Antibody side-chain choices against a HicB family protein

This site on a HicB family protein poses a mixed chemical problem. Acidic side chains, which are costly to take out of water, lie beside aromatic rings, a helix face and a strand with backbone groups available for hydrogen bonding. An antibody Fv has to suit them all with one surface.

Target sequence: MNAMTYKGYSARVDYDDDDEIFFGRIAGIRDGVSFHSETVAGLKAAFHEAVDDYIETCAKIGKSPQKPYSGNLMLRVDPSVHSKVAMAAEVAGKSLNQWGEEVLREAAEKQIA

Starting Fv: VH: QVQLVQSGAEVKKPGSSVKVSCKASGGNFSRAYISWVRQAPGQGLEYLGWIIPIYDRPKYNEKFKGRVTITADKSTSTAYMELSSLRSEDTAVYYCARNAEHDYAGPGLAYWGQGTMVTVSS VL: DVVMTQSPLSLPVTLGQPASISCRSSQSLVKYFGINFLYWFQQRPGQSPRRLIYKASNRDSGVPDRFSGSGSGTDFTLKISRVEAEDVGVYYCMQLAKSPYTFGQGTKLEIK

In silico complex, binder last:
């Protein structure tokens, strides 16, 4: 998926048919930061302004701006574990990433819940 | 630090018009949702419509379409709501409201003006 | 139009006791990314409304932590863990999911 990025932030964009406007929000952070535009060209400008304003506001109130996680996760594992994971993914008909994400999600959710 | 200050109370006759102002200070007026809400005496809240000043494109509750006009003046950071063909049932406190800082995905109604009493009597 | 129904409409409460207000919508308020566009407002006697909760469960800055919002889809609840004298007023839920945007009827909270 091709997303707008700026200063390490990404945007998710959708069209709001009720308001007849493009709606955007910064992805991957808990703080709710959003913006709008009536045009595709204006979306980029609105996104950049929203990010800059968020960072500036955080500085004014003494808060560290939240940073999104990239979704890239690098793990060093024992070669025998790597082999088993690769085999398990192949048997399941999944990519290594797909299989690994499912396992990591289940494990993380079980511990957090 | 966003503040919304409305014009003073008005007494109007049936059939006339009223125009209520809402001056904003602080925040980004041009990109804000400025909403109008009214409350008849002893009654609940009723949403009239909104405008985003930079686009100058108001949107109205269809119940009031044809009688309500919402405008904004970016140079004075002031929004206006005009209601025409006034009737006694239009007697209400009229409020303006604005979205929260950083949350521009809808009206939000995070900040409210002090309200403007409009009384319609013969 | 989306109909917003609050219960109860009148809520007498003893100081220090919990209070709970229900809000039900005639259709789902879920929009983008699973976000519920449901908002709670407080109107103290003689004052403008004040937003307490945005997007179902997020407390606005300066709102005491005794206030909490919960729910999703069509069923939402505002809770006050310990009612204080300053909590007297009318509480409204509001949907901002589908035009025209609509409020519930209001719940009048009183100290008995």
């Amino acid at each position: 998926m091709n997303a707008m990025t700026y200063k390490g932030y990404s945007a998710r964009v959708d069209y709001d048919d009720d308001d007849e406007i493009f709606f955007g929000r910064i992805a991957g952070i808990r703080d709710g930061v959003s913006f709008h535009s009536e045009t595709v060209a204006g979306l980029k400008a609105a996104f950049h302004e929203a990010v800059d304003d968020y960072i500036e506001t955080c500085a004014k109130i003494g808060k560290s701006p939240q940073k999104p996680y990239s979704g890239n996760l690098m793990l060093r594992v024992d070669p025998s574990v790597h082999s088993k994971v690769a085999m398990a993914a192949e048997v399941a008909g999944k990519s290594l990433n797909q299989w690994g994400e499912e396992v990591l999600r289940e494990a993380a959710e079980k511990q957090i819940a | 630090q966003v503040q919304l200050v409305q014009s003073g109370a008005e007494v109007k006759k049936p059939g006339s018009s009223v125009k209520v102002s809402c001056k904003a200070s602080g925040g980004n007026f041009s990109r804000a949702y400025i909403s109008w809400v009214r409350q008849a005496p002893g009654q609940g809240l009723e949403y009239l419509g909104w405008i985003i000043p930079i686009y100058d494109r108001p949107k109205y509750n269809e119940k009031f379409k044809g009688r309500v006009t919402i405008t904004a003046d970016k140079s004075t950071s002031t929004a206006y709501m005009e209601l025409s063909s006034l009737r006694s049932e239009d007697t209400a406190v009229y409020y303006c409201a604005r979205n929260a800082e950083h949350d521009y995905a809808g009206p939000g109604l995070a900040y409210w003006g002090q309200g403007t009493m409009v009384t319609v009597s013969s | 139009d989306v109909v917003m129904t609050q219960s109860p409409l009148s809520l007498p409460v003893t100081l220090g006791q919990p209070a709970s207000i229900s809000c039900r919508s005639s259709q789902s308020l879920v929009k983008y990314f699973g976000i519920n566009f449901l908002y709670w407002f407080q109107q103290r006697p003689g004052q403008s409304p004040r937003r307490l909760i945005y997007k179902a469960s997020n407390r606005d800055s300066g709102v005491p932590d005794r206030f909490s919002g919960s729910g999703s889809g069509t069923d939402f609840t505002l809770k006050i863990s310990r009612v204080e004298a300053e909590d007297v007023g009318v509480y409204y839920c509001m949907q901002l999911a589908k035009s025209p945007y609509t409020f519930g009827q209001g719940t009048k909270l009183e100290i008995k």

All structures and binding effects here are computed predictions, not measurements. Residues are numbered sequentially along each chain, and each step makes one edit to the best design so far.

The first step, heavy-chain His102Tyr in CDR-H3, leaves predicted binding about the same. Histidine hydrogen-bonds to Asp53 and Thr57 on the target's helix. Tyrosine gives up those bonds but adds packing against target Gly32 and Tyr54, keeping the backbone pairing with Ser34. The trade appears even, and histidine stays.

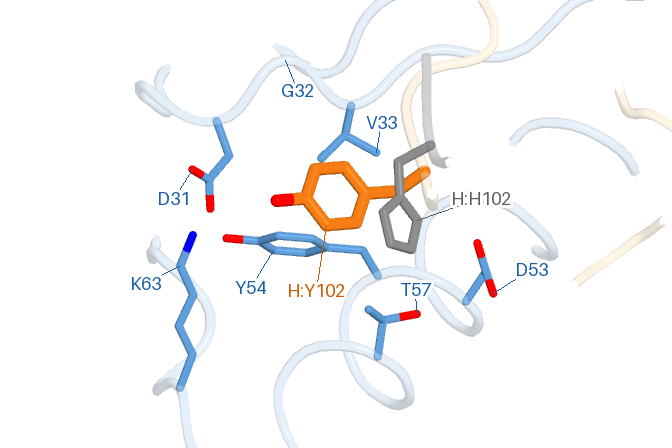
Heavy-chain His102Tyr near target Asp53, Tyr54 and Thr57, with the old side chain gray, the new one orange and target residues blue. Each close-up shows one of several predicted models, with close polar atoms joined by dashes; the text goes by what most predictions agree on, which may be fewer bonds.

Heavy-chain Tyr55Lys, in CDR-H2, gives a far poorer predicted binder. Tyrosine lies across target Ile21, His36, Ser37 and Glu38, hydrogen-bonding to both the backbone and side chain of His36. Lysine retains only the Ile21 and Glu38 packing, and heavy-chain Arg57 and His102 also lose hydrogen bonds. A charge is probably costly on this partly nonpolar patch. Tyrosine is retained.

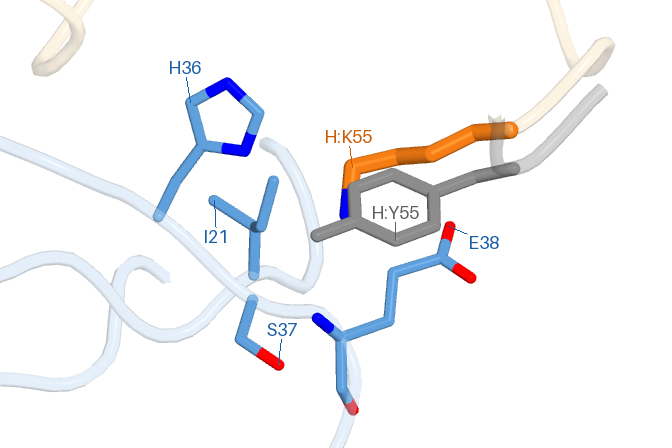
Heavy-chain Tyr55Lys with target Ile21, His36, Ser37 and Glu38.

With light-chain Phe33His in CDR-L1, predicted binding is essentially unchanged. Phenylalanine rests against target Arg12 and Arg25, whereas histidine only grazes Arg12 and Asp14. Light-chain Ile35 takes over the Arg25 contact, which may compensate. The edit is not kept.

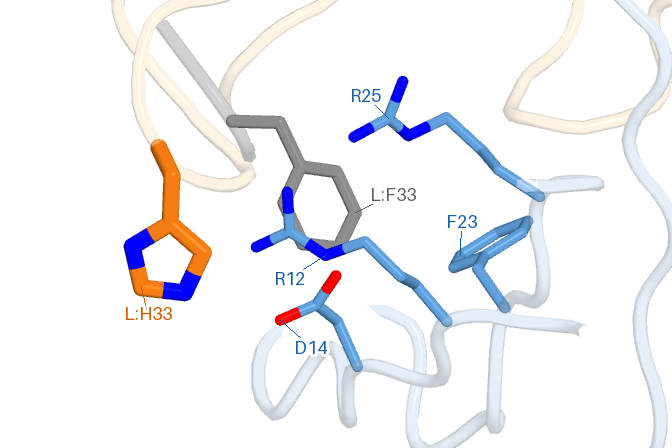
Light-chain Phe33His beside target Arg12, Asp14 and Arg25.

Heavy-chain Tyr104Ala, in CDR-H3, has a negative predicted effect and is dropped. Alanine preserves the backbone hydrogen bond to target Ser34 and the contact with Phe35, and even adds packing on Ser34 and His36. The contacts therefore do not explain the loss.

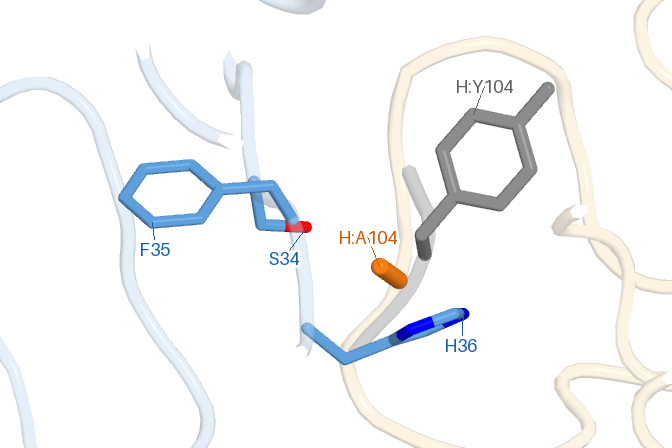
Heavy-chain Tyr104Ala with target Ser34, Phe35 and His36.

Light-chain Tyr32Asn, in CDR-L1, makes little difference to predicted binding. Tyrosine hydrogen-bonds to target Asp16; asparagine bonds to Asp14 instead and still touches Phe23. One acidic partner seems to substitute for the other, and the starting design remains the best so far.

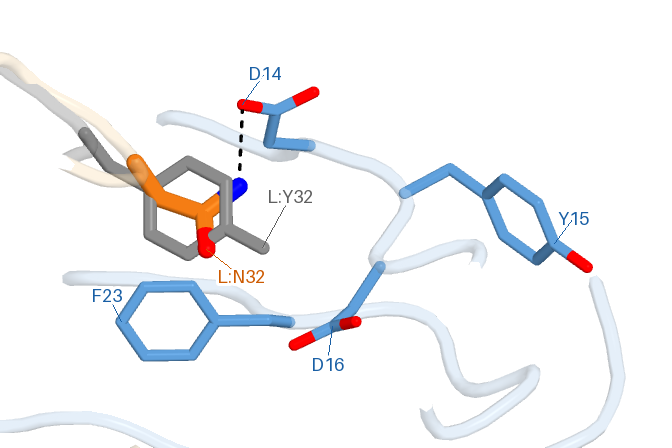
Light-chain Tyr32Asn near target Asp14, Asp16 and Phe23.

With heavy-chain Ala105Leu in CDR-H3, the modelled interaction gets stronger. Alanine touches target Phe23 and makes a backbone hydrogen bond to Ser34. Leucine loses that bond but packs against both residues. Around it, heavy-chain His102 gains a backbone bond to target Ser34, while heavy-chain Tyr33 and Tyr104 reach target Phe23 and His36, respectively. The larger hydrophobic side chain probably fills space over the strands. Leu105 is carried forward.

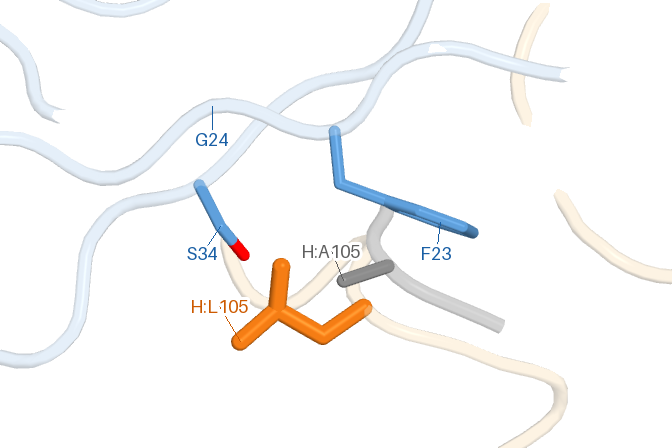
Heavy-chain Ala105Leu with target Phe23, Gly24 and Ser34.

Light-chain Tyr32Arg improves predicted binding and joins the best design so far. Arginine keeps the packing on target Asp14 and Phe23 and replaces the hydrogen bond to Asp16 with a salt bridge, although heavy-chain Tyr33 loses its Phe23 contact. A long side chain with a charged, hydrogen-donating tip plausibly suits a ring bordered by acids.

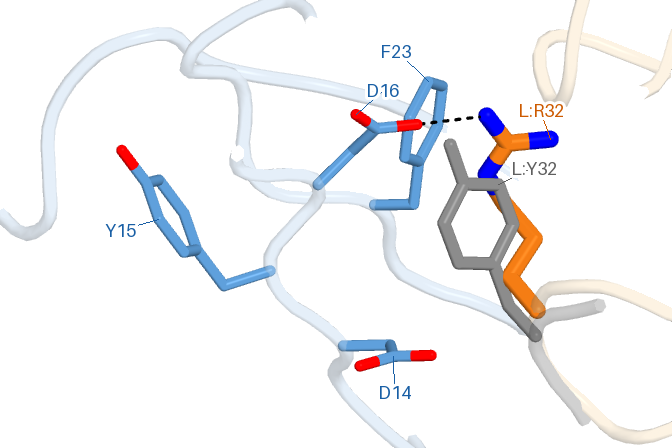
Light-chain Tyr32Arg beside target Asp14, Asp16 and Phe23.

Heavy-chain Tyr55Asp reduces predicted binding. Tyrosine's hydrogen bonds and packing with target His36 and Ser37 disappear, and the new carboxylate sits close to target Glu38. Repulsion between the acids likely adds to the cost of uncovering the patch, and the edit is set aside.

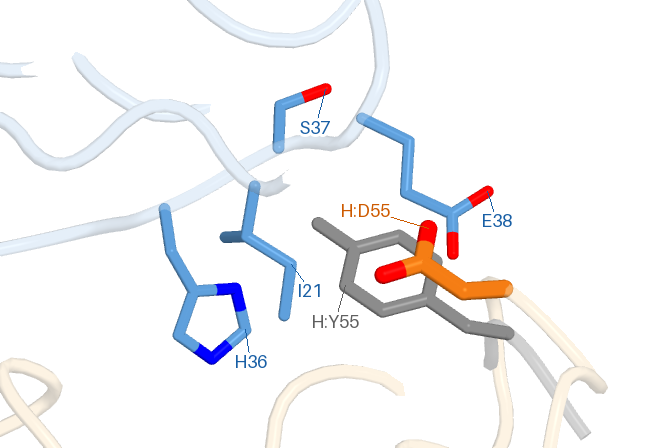
Heavy-chain Tyr55Asp near target His36, Ser37 and Glu38.

Heavy-chain Tyr55Ile has a roughly neutral predicted effect. Isoleucine also forfeits tyrosine's hydrogen bonds, touching just target Ile21 and Glu38, and light-chain Lys98 loses its salt bridge to target Asp18. Lysine at position 55 touches the same pair and fares far worse, which suggests that uncharged, hydrophobic bulk matters more here than hydrogen bonding. Tyrosine stays.

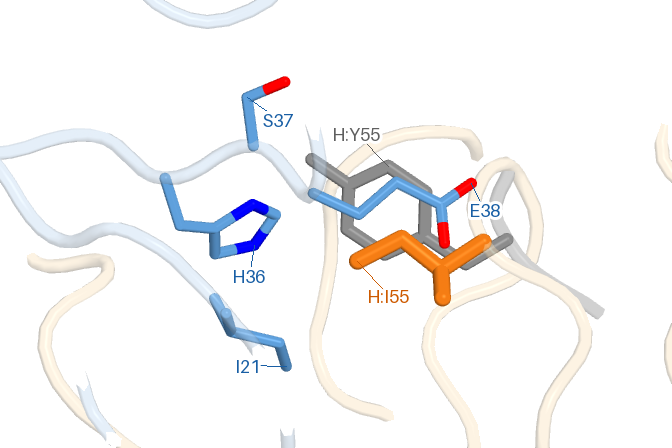
Heavy-chain Tyr55Ile with target Ile21, His36 and Glu38.

Heavy-chain His102Leu yields a better predicted binder and is kept. The backbone bonds to target Ser34 persist, while histidine's hydrogen bonds to Asp53 and Thr57 give way to packing across Asp53, Tyr54 and Thr57. Despite its polar groups, this helix face seems to favor a well-fitted nonpolar partner, perhaps because leucine sheds water more cheaply.

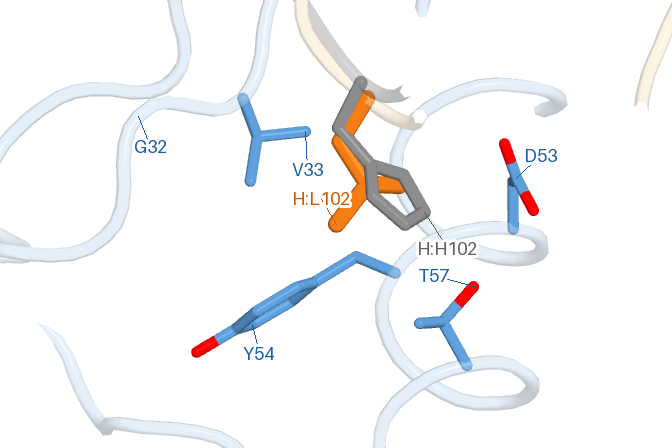
Heavy-chain His102Leu beside target Asp53, Tyr54 and Thr57.

After light-chain Arg32His, predicted binding is much as before. The salt bridge to target Asp16 goes, but histidine hydrogen-bonds to both Asp14 and Asp16 and still meets Phe23. Several heavy-chain contacts also shift, mostly around target Ser34. A salt bridge is apparently not the only way to satisfy these acids, though arginine remains in place.

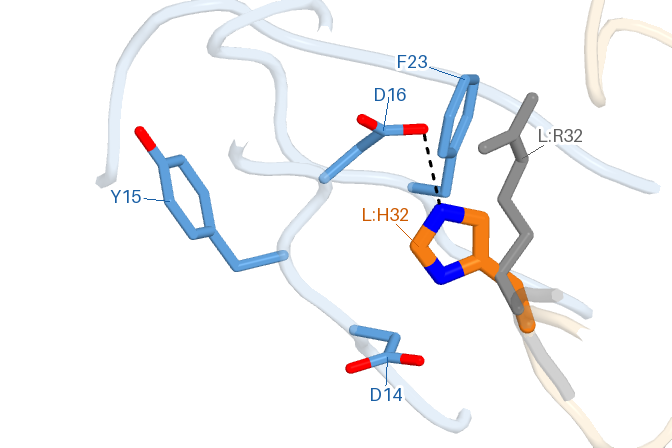
Light-chain Arg32His with target Asp14, Asp16 and Phe23.

Heavy-chain Arg57Lys, in CDR-H2, leaves the modelled interaction about as strong. Arginine bonds to the backbone of target Asp19 and pairs with Glu38, while lysine merely brushes Glu38. Those polar links may contribute little overall, since water competes for them. Arginine is retained.

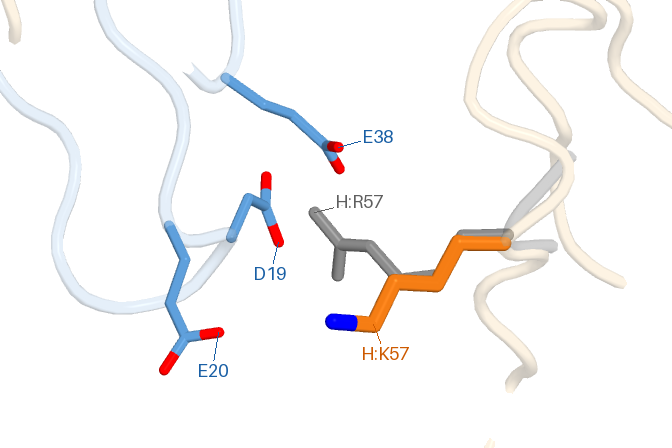
Heavy-chain Arg57Lys near target Asp19, Glu20 and Glu38.

For heavy-chain Tyr104Lys, the predicted effect is negative. Lysine keeps the backbone bond to target Ser34 and contact with Phe35 and His36, but no longer packs against Ser34. Heavy-chain Leu102 also loses a backbone bond, and heavy-chain Glu101 comes near the like-charged target Asp53. Taken with the alanine result, this hints that the ring helps hold the loop's shape. The edit is discarded.

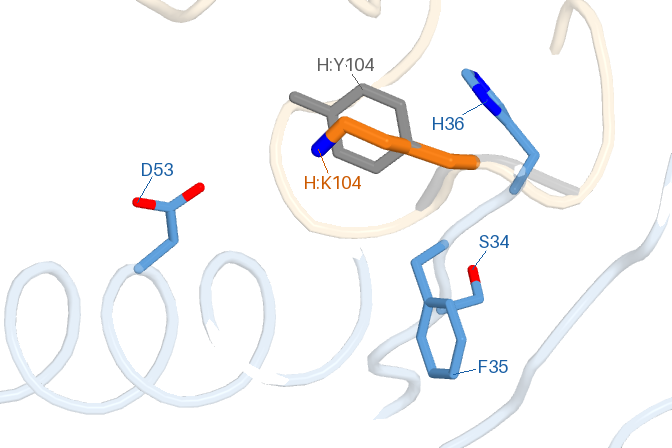
Heavy-chain Tyr104Lys with target Ser34, Phe35, His36 and Asp53.

Light-chain Lys98Arg, in CDR-L3, is a comparable predicted binder and is not adopted. Lysine forms a salt bridge with Asp18 in a target loop, whereas arginine finds no lasting partner. Light-chain Lys31 pairs with that aspartate instead, possibly covering the loss.

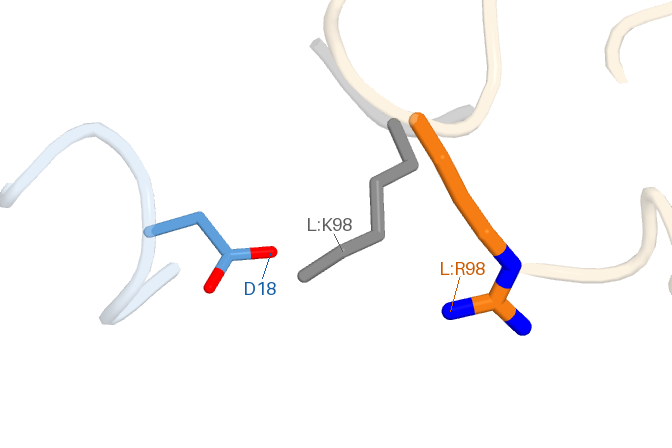
Light-chain Lys98Arg and target Asp18.

Heavy-chain Arg31Ser, in CDR-H1, leaves predicted binding roughly unchanged. Serine loses the salt bridge to target Glu49 and the contact with Ala46, but the backbone hydrogen bond to His36 survives. The side chain seems largely dispensable, though with no gain the design keeps arginine.

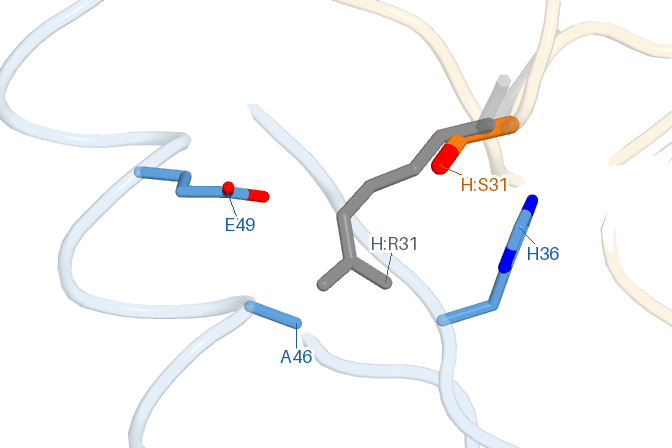
Heavy-chain Arg31Ser near target His36, Ala46 and Glu49.

With heavy-chain Leu102Val, the modelled interaction gets much weaker. Valine still pairs backbone to backbone with target Ser34, but loses the additional bond to that residue and all packing on Asp53, Tyr54 and Thr57. Histidine, tyrosine and leucine each reach the helix, so the short, beta-branched valine probably fails on reach and shape. Leucine stays.

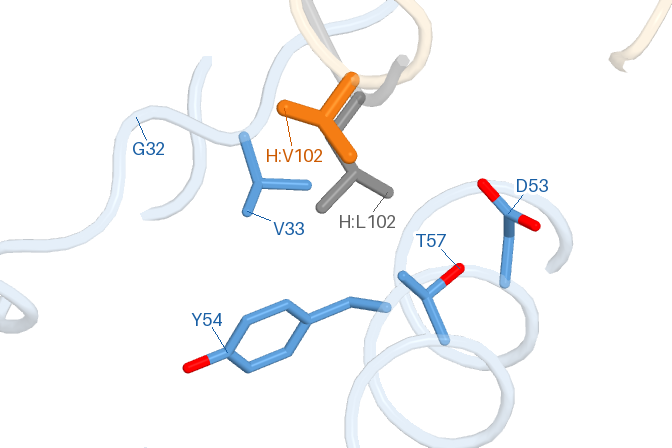
Heavy-chain Leu102Val with target Val33, Asp53, Tyr54 and Thr57.

The best design overall combines heavy-chain Ala105Leu and His102Leu with light-chain Tyr32Arg. It is a far better predicted binder than the start, and its interface is modelled with confidence.

Final Fv: VH: QVQLVQSGAEVKKPGSSVKVSCKASGGNFSRAYISWVRQAPGQGLEYLGWIIPIYDRPKYNEKFKGRVTITADKSTSTAYMELSSLRSEDTAVYYCARNAELDYLGPGLAYWGQGTMVTVSS VL: DVVMTQSPLSLPVTLGQPASISCRSSQSLVKRFGINFLYWFQQRPGQSPRRLIYKASNRDSGVPDRFSGSGSGTDFTLKISRVEAEDVGVYYCMQLAKSPYTFGQGTKLEIK

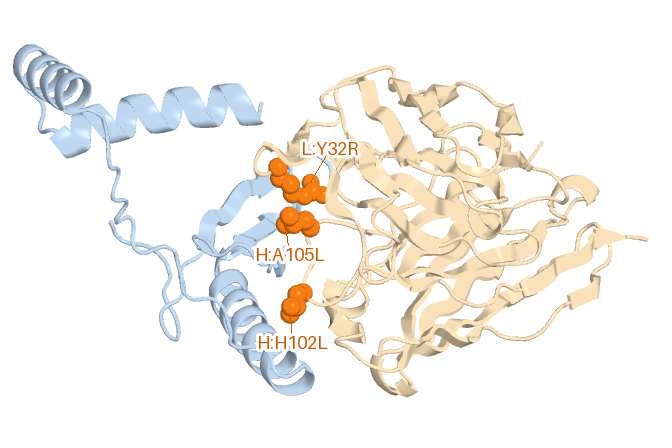
The whole final complex, with the target pale blue, the binder pale orange and side chains that differ from the start as orange spheres.

The predictions favor a binder that holds target Ser34 through the CDR-H3 backbone and surrounds those bonds with hydrophobic packing. On the heavy chain, that means leucine at 102 to reach the target's helix, leucine at 105 over target Phe23, and tyrosine at 104 along the strand. Heavy-chain position 55 does best with uncharged bulk, either tyrosine or isoleucine. Light-chain position 32 favors arginine, or about equally histidine, to engage the target's Asp14 and Asp16 region while touching Phe23.

Heavy-chain positions 31 and 57 and light-chain positions 33 and 98 each tolerate the one substitution tried, so a visible salt bridge or ring contact need not carry much predicted affinity. The choices to avoid are all on the heavy chain: a charge of either sign at 55, alanine or lysine at 104, and a side chain at 102 too short to meet the helix.